Biochemist: The target is the Obg domain of the GTPase Obg from Mesoplasma florum.

Target sequence: MKFIDTAKFTIKAGNGGNGAVSFHTALFVPNGGPNGGDGGNGGSVIFEADGGKHSLLDLKLQKQLSAQDGFKGDIKNMHGAQGKDLIVRVPVGTLIIENKTGTILADMDEDKKQVLVAKGGKGGKGNARFANSRNKAPTIFEAGEIGQFYEVKAELKVL

Starting minibinder sequence: MDVTKLLMSLGFSEYDARAFASVVDFRMELARENGIIDGEDDELEFALAMQVADDMRKGRIVVVN

Every structure and binding effect we discuss is computed, and none is measured.

The first step is p.Val62Ala in the binder. Would this variant be predicted to lose grip on the target?

Structural biologist: Yes, its predicted grip loosens. Val62 sits in the binder's strand, where its backbone hydrogen-bonds to that of target Phe141 and its side chain rests against the same residue. The alanine variant cannot be placed reliably on the target, so I can only infer that a methyl group covers too little of the phenylalanine. The starting design remains the parent, meaning the best design so far.

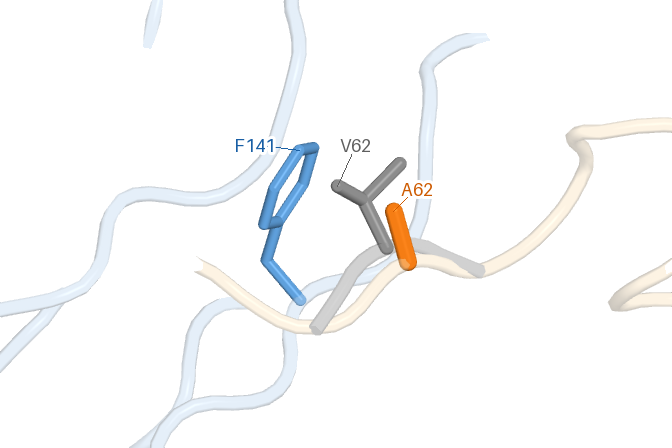
Close-up of p.Val62Ala with target Phe141, showing the old side chain in gray, the new one in orange and the target in blue. Dashes in these pictures mark polar contacts in a single prediction; a bond that most other predictions lack is treated as absent in the text.

Biochemist: Does p.Val64Ala give better predicted affinity than the parent has?

Structural biologist: No, far poorer predicted affinity. Val64, in the loop after the strand, nestles against target Val21 and Phe141 while its backbone hydrogen-bonds to target Thr139. No dependable arrangement emerges with alanine. Trimming the branches probably leaves that hydrophobic patch underfilled, and Val64 stays.

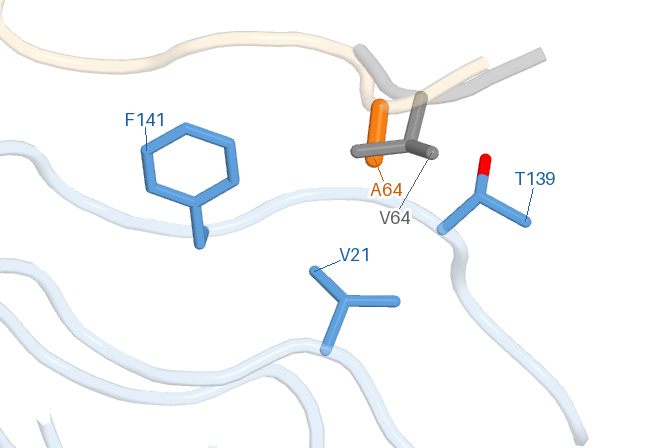
The p.Val64Ala swap with target Val21, Thr139 and Phe141.

Biochemist: Pick the word for the modelled binding of p.Val64Ser: stronger or weaker?

Structural biologist: Much weaker in the model, so we keep valine. Serine is small and polar, a poor substitute for the greasy surface that meets target Val21 and Phe141. Its own contacts are uncertain, but both swaps here suggest that the backbone hydrogen bonds need support from side-chain packing.

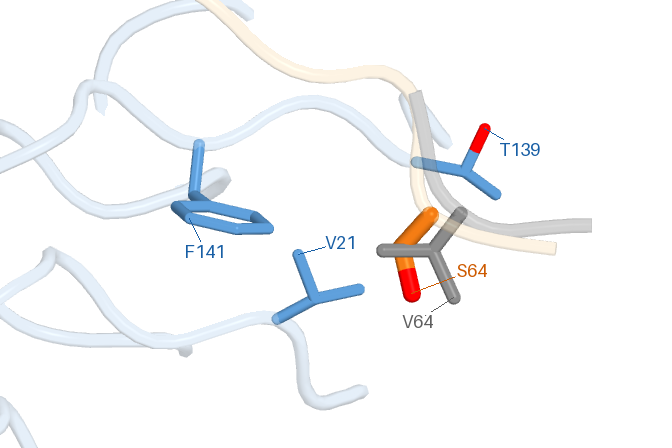
The p.Val64Ser swap with target Val21, Thr139 and Phe141.

Biochemist: I need a binder at least as good as the parent. Is p.Ala21Gly expected to clear that bar?

Structural biologist: Yes, it roughly matches the parent in the prediction. Binder Ala21, in the second helix, has no consistent target contact, and glycine only grazes target Arg134. The methyl group apparently adds little to the interface. With no gain, the parent is unchanged.

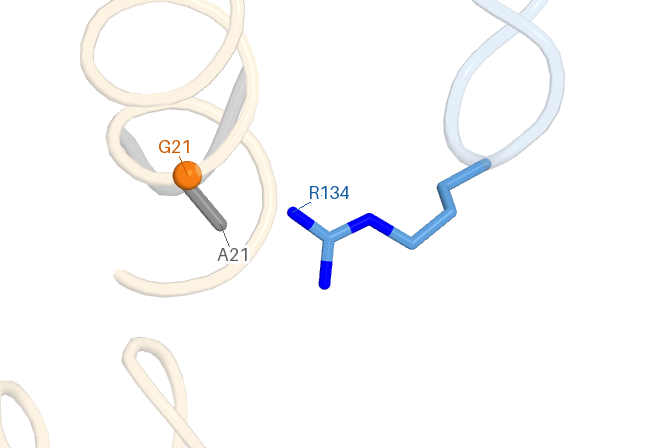
The p.Ala21Gly swap with target Arg134.

Biochemist: For p.Gly59Ala, which way does computed binding move, if at all?

Structural biologist: Downward: computed binding deteriorates, and Gly59 stays. This loop residue only brushes target Ala143, and the variant's placement is uncertain, so contacts don't explain the loss. Glycine may allow a backbone bend that alanine resists.

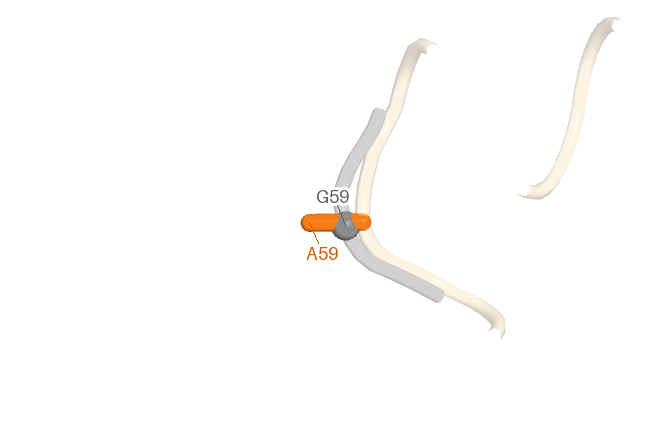
Close-up of p.Gly59Ala, with no target residue near enough to draw.

Biochemist: How do the predictions categorise p.Ile61Leu: affinity-enhancing, affinity-reducing or affinity-neutral?

Structural biologist: As affinity-enhancing in the model. Ile61, in the strand, just skims target Phe141, whereas leucine settles against target Glu142. Elsewhere, binder Ser22 gains contact with target Phe130. Moving the branch one carbon outward may let the side chain lie along the glutamate's nonpolar stem and seat the binder more snugly. This variant becomes the parent.

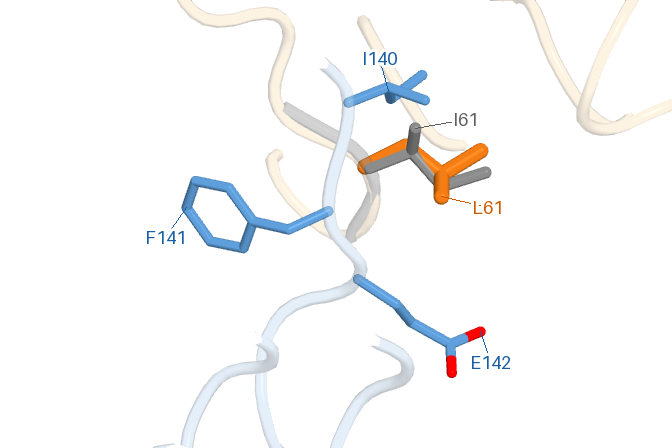
The p.Ile61Leu swap with target Ile140, Phe141 and Glu142.

Biochemist: If p.Val62Lys were made on that parent, would you expect it to lose grip?

Structural biologist: Yes, its expected grip loosens sharply. Valine provides backbone pairing and nonpolar contact with target Phe141, while the lysine variant has no trustworthy bound position. A long, charged side chain seems ill suited to covering that ring, and the swap is dropped.

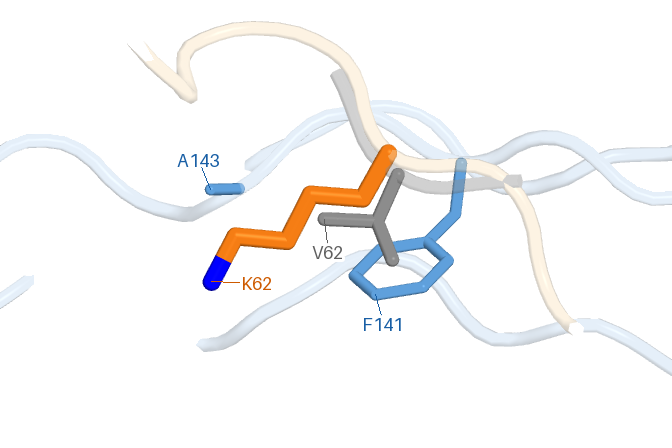
The p.Val62Lys swap with target Phe141 and Ala143.

Biochemist: Does p.Val62Phe improve on the parent's modelled affinity?

Structural biologist: No, modelled affinity is poorer. Phenylalanine keeps valine's backbone hydrogen bond and packing with target Phe141, and also reaches target Ala143. Those contacts don't account for the decline, though the bulky ring may fit with some strain. Touching more of the target is no guarantee of improvement, and Val62 remains.

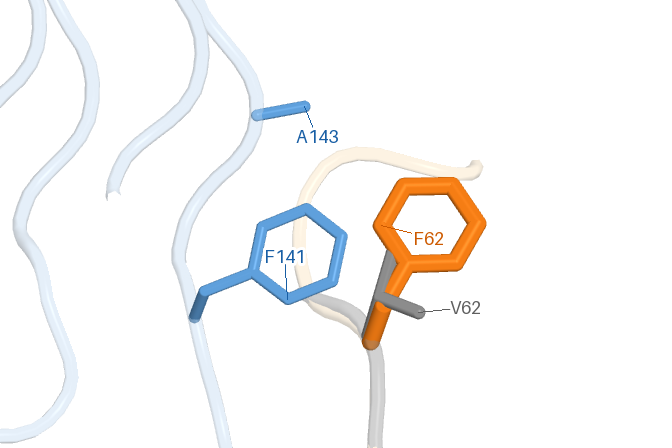
The p.Val62Phe swap with target Phe141 and Ala143.

Biochemist: Stronger or weaker: which describes the predicted binding of p.Arg27Phe?

Structural biologist: Far weaker, by prediction. Arg27, in the second helix, forms a salt bridge with target Glu142. The variant has no reliable docking, but phenylalanine cannot supply that charge pairing, and it presumably puts a rigid, oily ring near the carboxylate. We keep arginine.

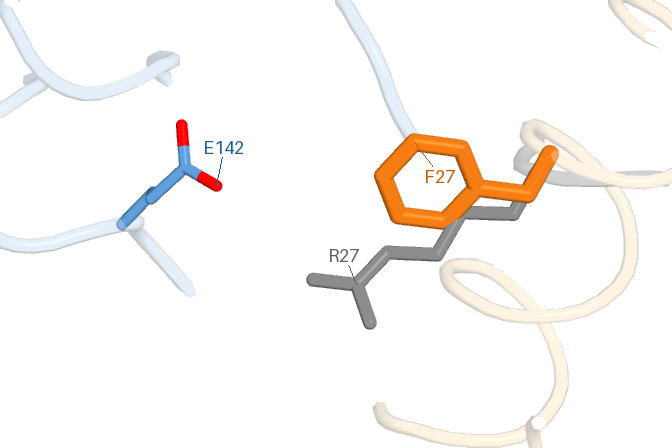
The p.Arg27Phe variant laid onto the parent's pose, with target Glu142.

Biochemist: Is p.Val62Met predicted to be at least as good as the parent?

Structural biologist: No, it is predicted to fall far short, so valine stays. With methionine the complex is too uncertain to say whether valine's contacts with target Phe141 survive. Since alanine, lysine and phenylalanine also fare worse, I infer that this site prefers valine's compact, beta-branched shape, which also suits a strand.

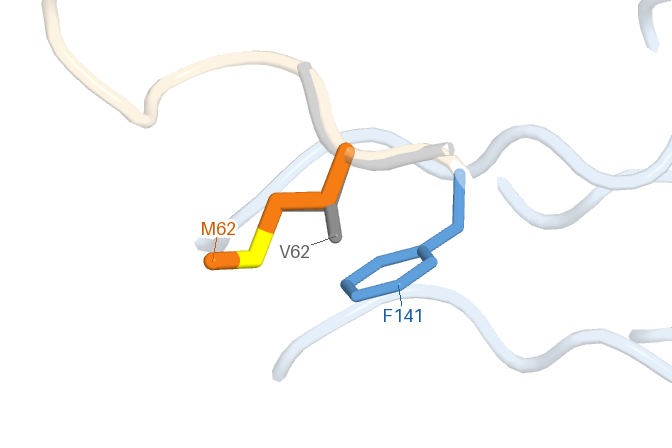
The p.Val62Met swap with target Phe141.

Biochemist: Give me the direction of any change in modelled binding for p.Ser22Leu.

Structural biologist: Steeply downward in the model. Ser22, in the second helix, lies against target Phe130 and hydrogen-bonds to target Asn135. Leucine yields no convincing complex. It lacks the hydroxyl and probably crowds a spot where the helix runs close to the target, so serine is retained.

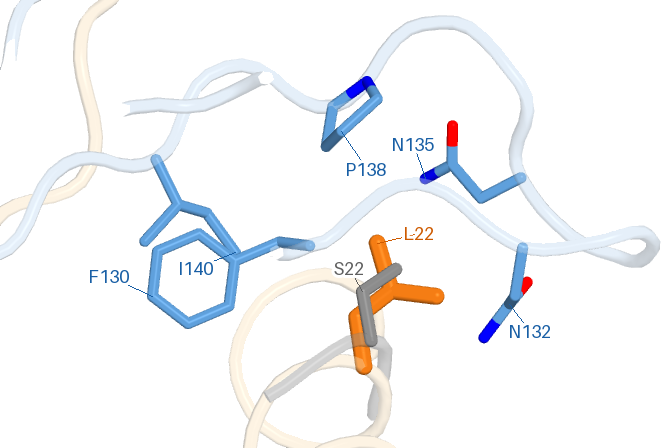
The p.Ser22Leu swap with target Phe130, Asn132, Asn135, Pro138 and Ile140.

Biochemist: Would you class p.Ala19Asn as enhancing, reducing or neutral for predicted affinity?

Structural biologist: Strongly enhancing for predicted affinity. Ala19, in the second helix, simply rests against target Ile140. Asparagine keeps that contact, leans on target Thr139 and hydrogen-bonds to both its backbone and its side chain. Binder Leu61 also gains contact with target Ile140. The amide probably helps by satisfying polar groups that a methyl cannot. The new parent carries Asn19 along with Leu61.

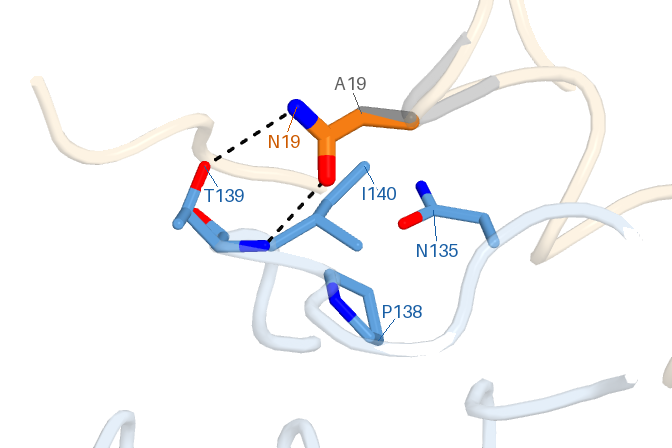
The p.Ala19Asn swap with target Asn135, Pro138, Thr139 and Ile140.

Biochemist: Would p.Arg18Glu loosen that parent's computed grip?

Structural biologist: No, its computed grip stays about the same. Arg18, in the second helix, hydrogen-bonds to target Asn135 through its own backbone, and glutamate does likewise. That probably explains why reversing the side-chain charge matters so little. The swap is not carried forward.

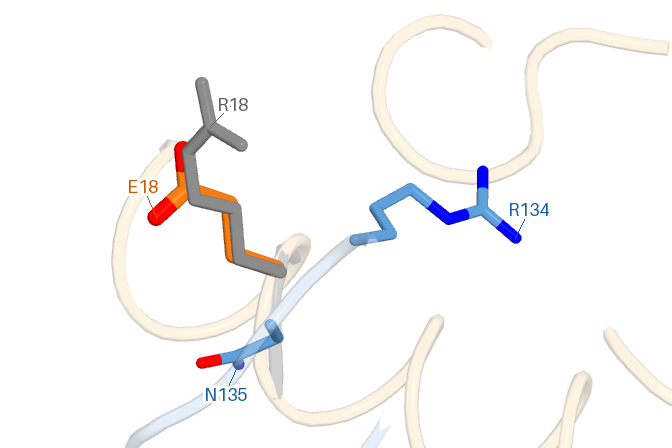
The p.Arg18Glu swap with target Arg134 and Asn135.

Biochemist: Is affinity expected to be better with p.Arg27Gly than with the parent?

Structural biologist: No, expected affinity is poorer, and Arg27 stays. The salt bridge to target Glu142 disappears, and glycine makes no lasting contact in its place. Both a large and a tiny uncharged replacement fare worse, which points to the charge pair, although glycine may also destabilise the helix.

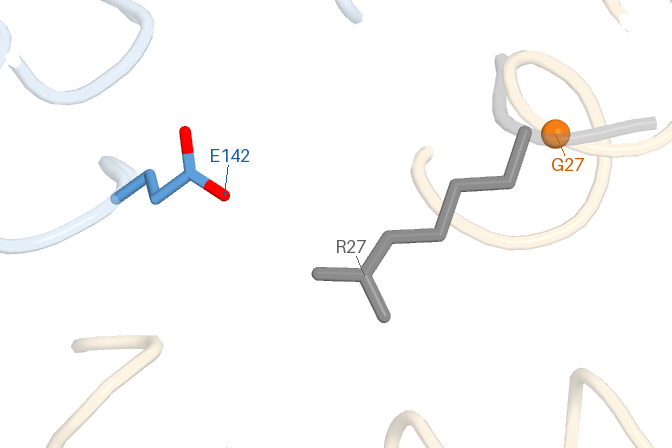
The p.Arg27Gly swap with target Glu142.

Biochemist: Which word fits the computed binding of p.Ala21Thr, stronger or weaker?

Structural biologist: Neither; computed binding is about equal. In this parent, binder Ala21 lightly touches target Arg134, and threonine does no more. As with glycine, the position seems too peripheral to matter much, so the parent stands.

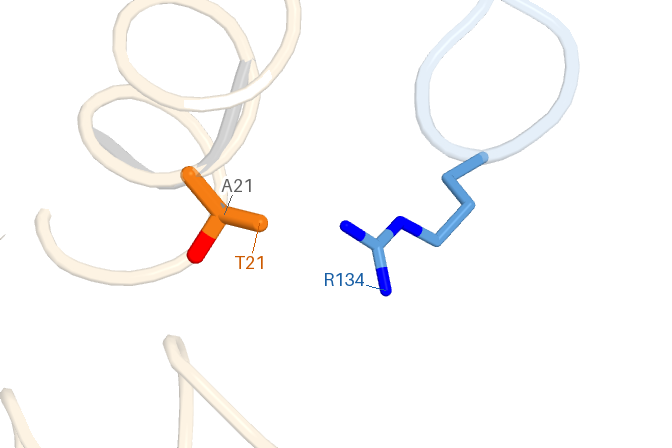
The p.Ala21Thr swap with target Arg134.

Biochemist: With the parent as the bar, does p.Glu40Asp clear it in the predictions?

Structural biologist: Yes, it is predicted to match the parent, without displacing it. Neither residue makes persistent contact with the target from this binder loop. Shortening the side chain while keeping its charge apparently leaves the interface undisturbed.

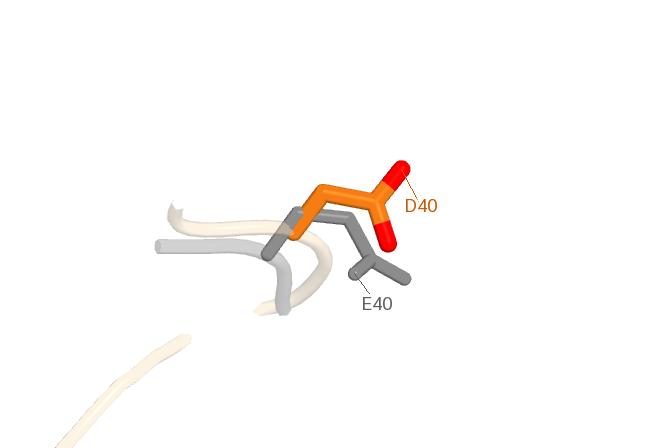
Close-up of p.Glu40Asp, with no target residue near enough to draw.

Biochemist: In which direction, if any, does p.Phe26His shift predicted binding?

Structural biologist: There is no real shift in predicted binding. Phe26, in the second helix, lies against target Lys125, Arg129 and Phe130. Histidine preserves those contacts and adds a hydrogen bond to the backbone of target Arg129. That bond may only repay the cost of taking a more polar ring out of water. The parent keeps Phe26.

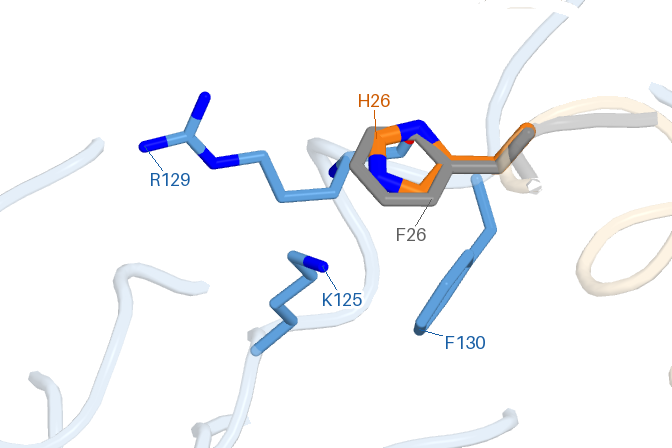
The p.Phe26His swap with target Lys125, Arg129 and Phe130.

Biochemist: Categorise the modelled effect of p.Val23Leu: affinity-enhancing, affinity-reducing or affinity-neutral.

Structural biologist: Severely affinity-reducing in the model, so valine stays. Val23, in the second helix, fits against target Phe130 and Ile140. The leucine variant cannot be positioned with confidence. Both residues are hydrophobic, so I suspect that leucine's longer reach overfills the space.

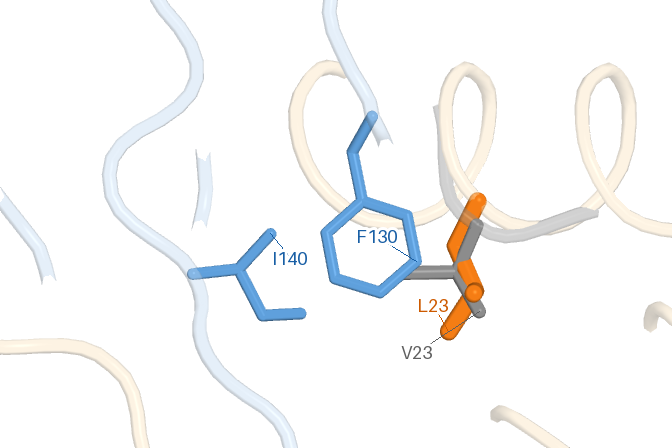
The p.Val23Leu variant laid onto the parent's pose, with target Phe130 and Ile140.

Biochemist: Which design comes out best overall?

Structural biologist: The one carrying p.Ile61Leu and p.Ala19Asn. Its predicted binding is far better than the starting design's, and its interface is modelled with confidence.

Final sequence: MDVTKLLMSLGFSEYDARNFASVVDFRMELARENGIIDGEDDELEFALAMQVADDMRKGRLVVVN

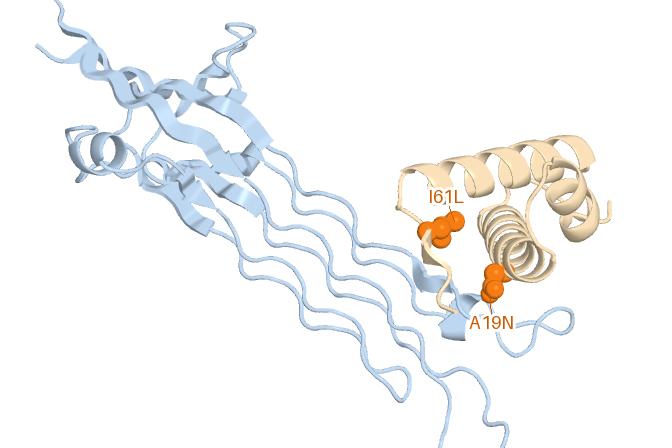
The whole final complex, with the target in pale blue, the binder in pale orange and the side chains that differ from the start as orange spheres.

Biochemist: What does this target want from a binder?

Structural biologist: The predictions favor a helix and a short strand working together. Along the strand and its flanking loops, binder Arg60, Val62 and Val64 pair backbone to backbone with target Ala143, Phe141 and Thr139, respectively. Valine is the preferred side chain among those tried at 62 and 64, both against target Phe141. Leucine is favored over isoleucine at 61, where it meets target Ile140 and Glu142.

On the helix, they favor an amide at 19 to hydrogen-bond with target Thr139, a small polar residue at 22 by target Asn135, a compact hydrophobe at 23 against target Phe130 and Ile140, and a positive charge at 27 opposite target Glu142. Either phenylalanine or histidine serves at 26. Binder Tyr15 also engages target Thr139, binder Phe20 and Val63 cover target Ile140, and binder Asp25 pairs with target Asn132 and Arg134, though no swap tests those positions.

The swaps tried at binder positions 18, 21 and 40 make little predicted difference. The predictions argue against shrinking Val62 or Val64, putting longer or bulkier side chains at 22, 23 or 62, removing the charge at 27, and replacing the loop's Gly59 with alanine.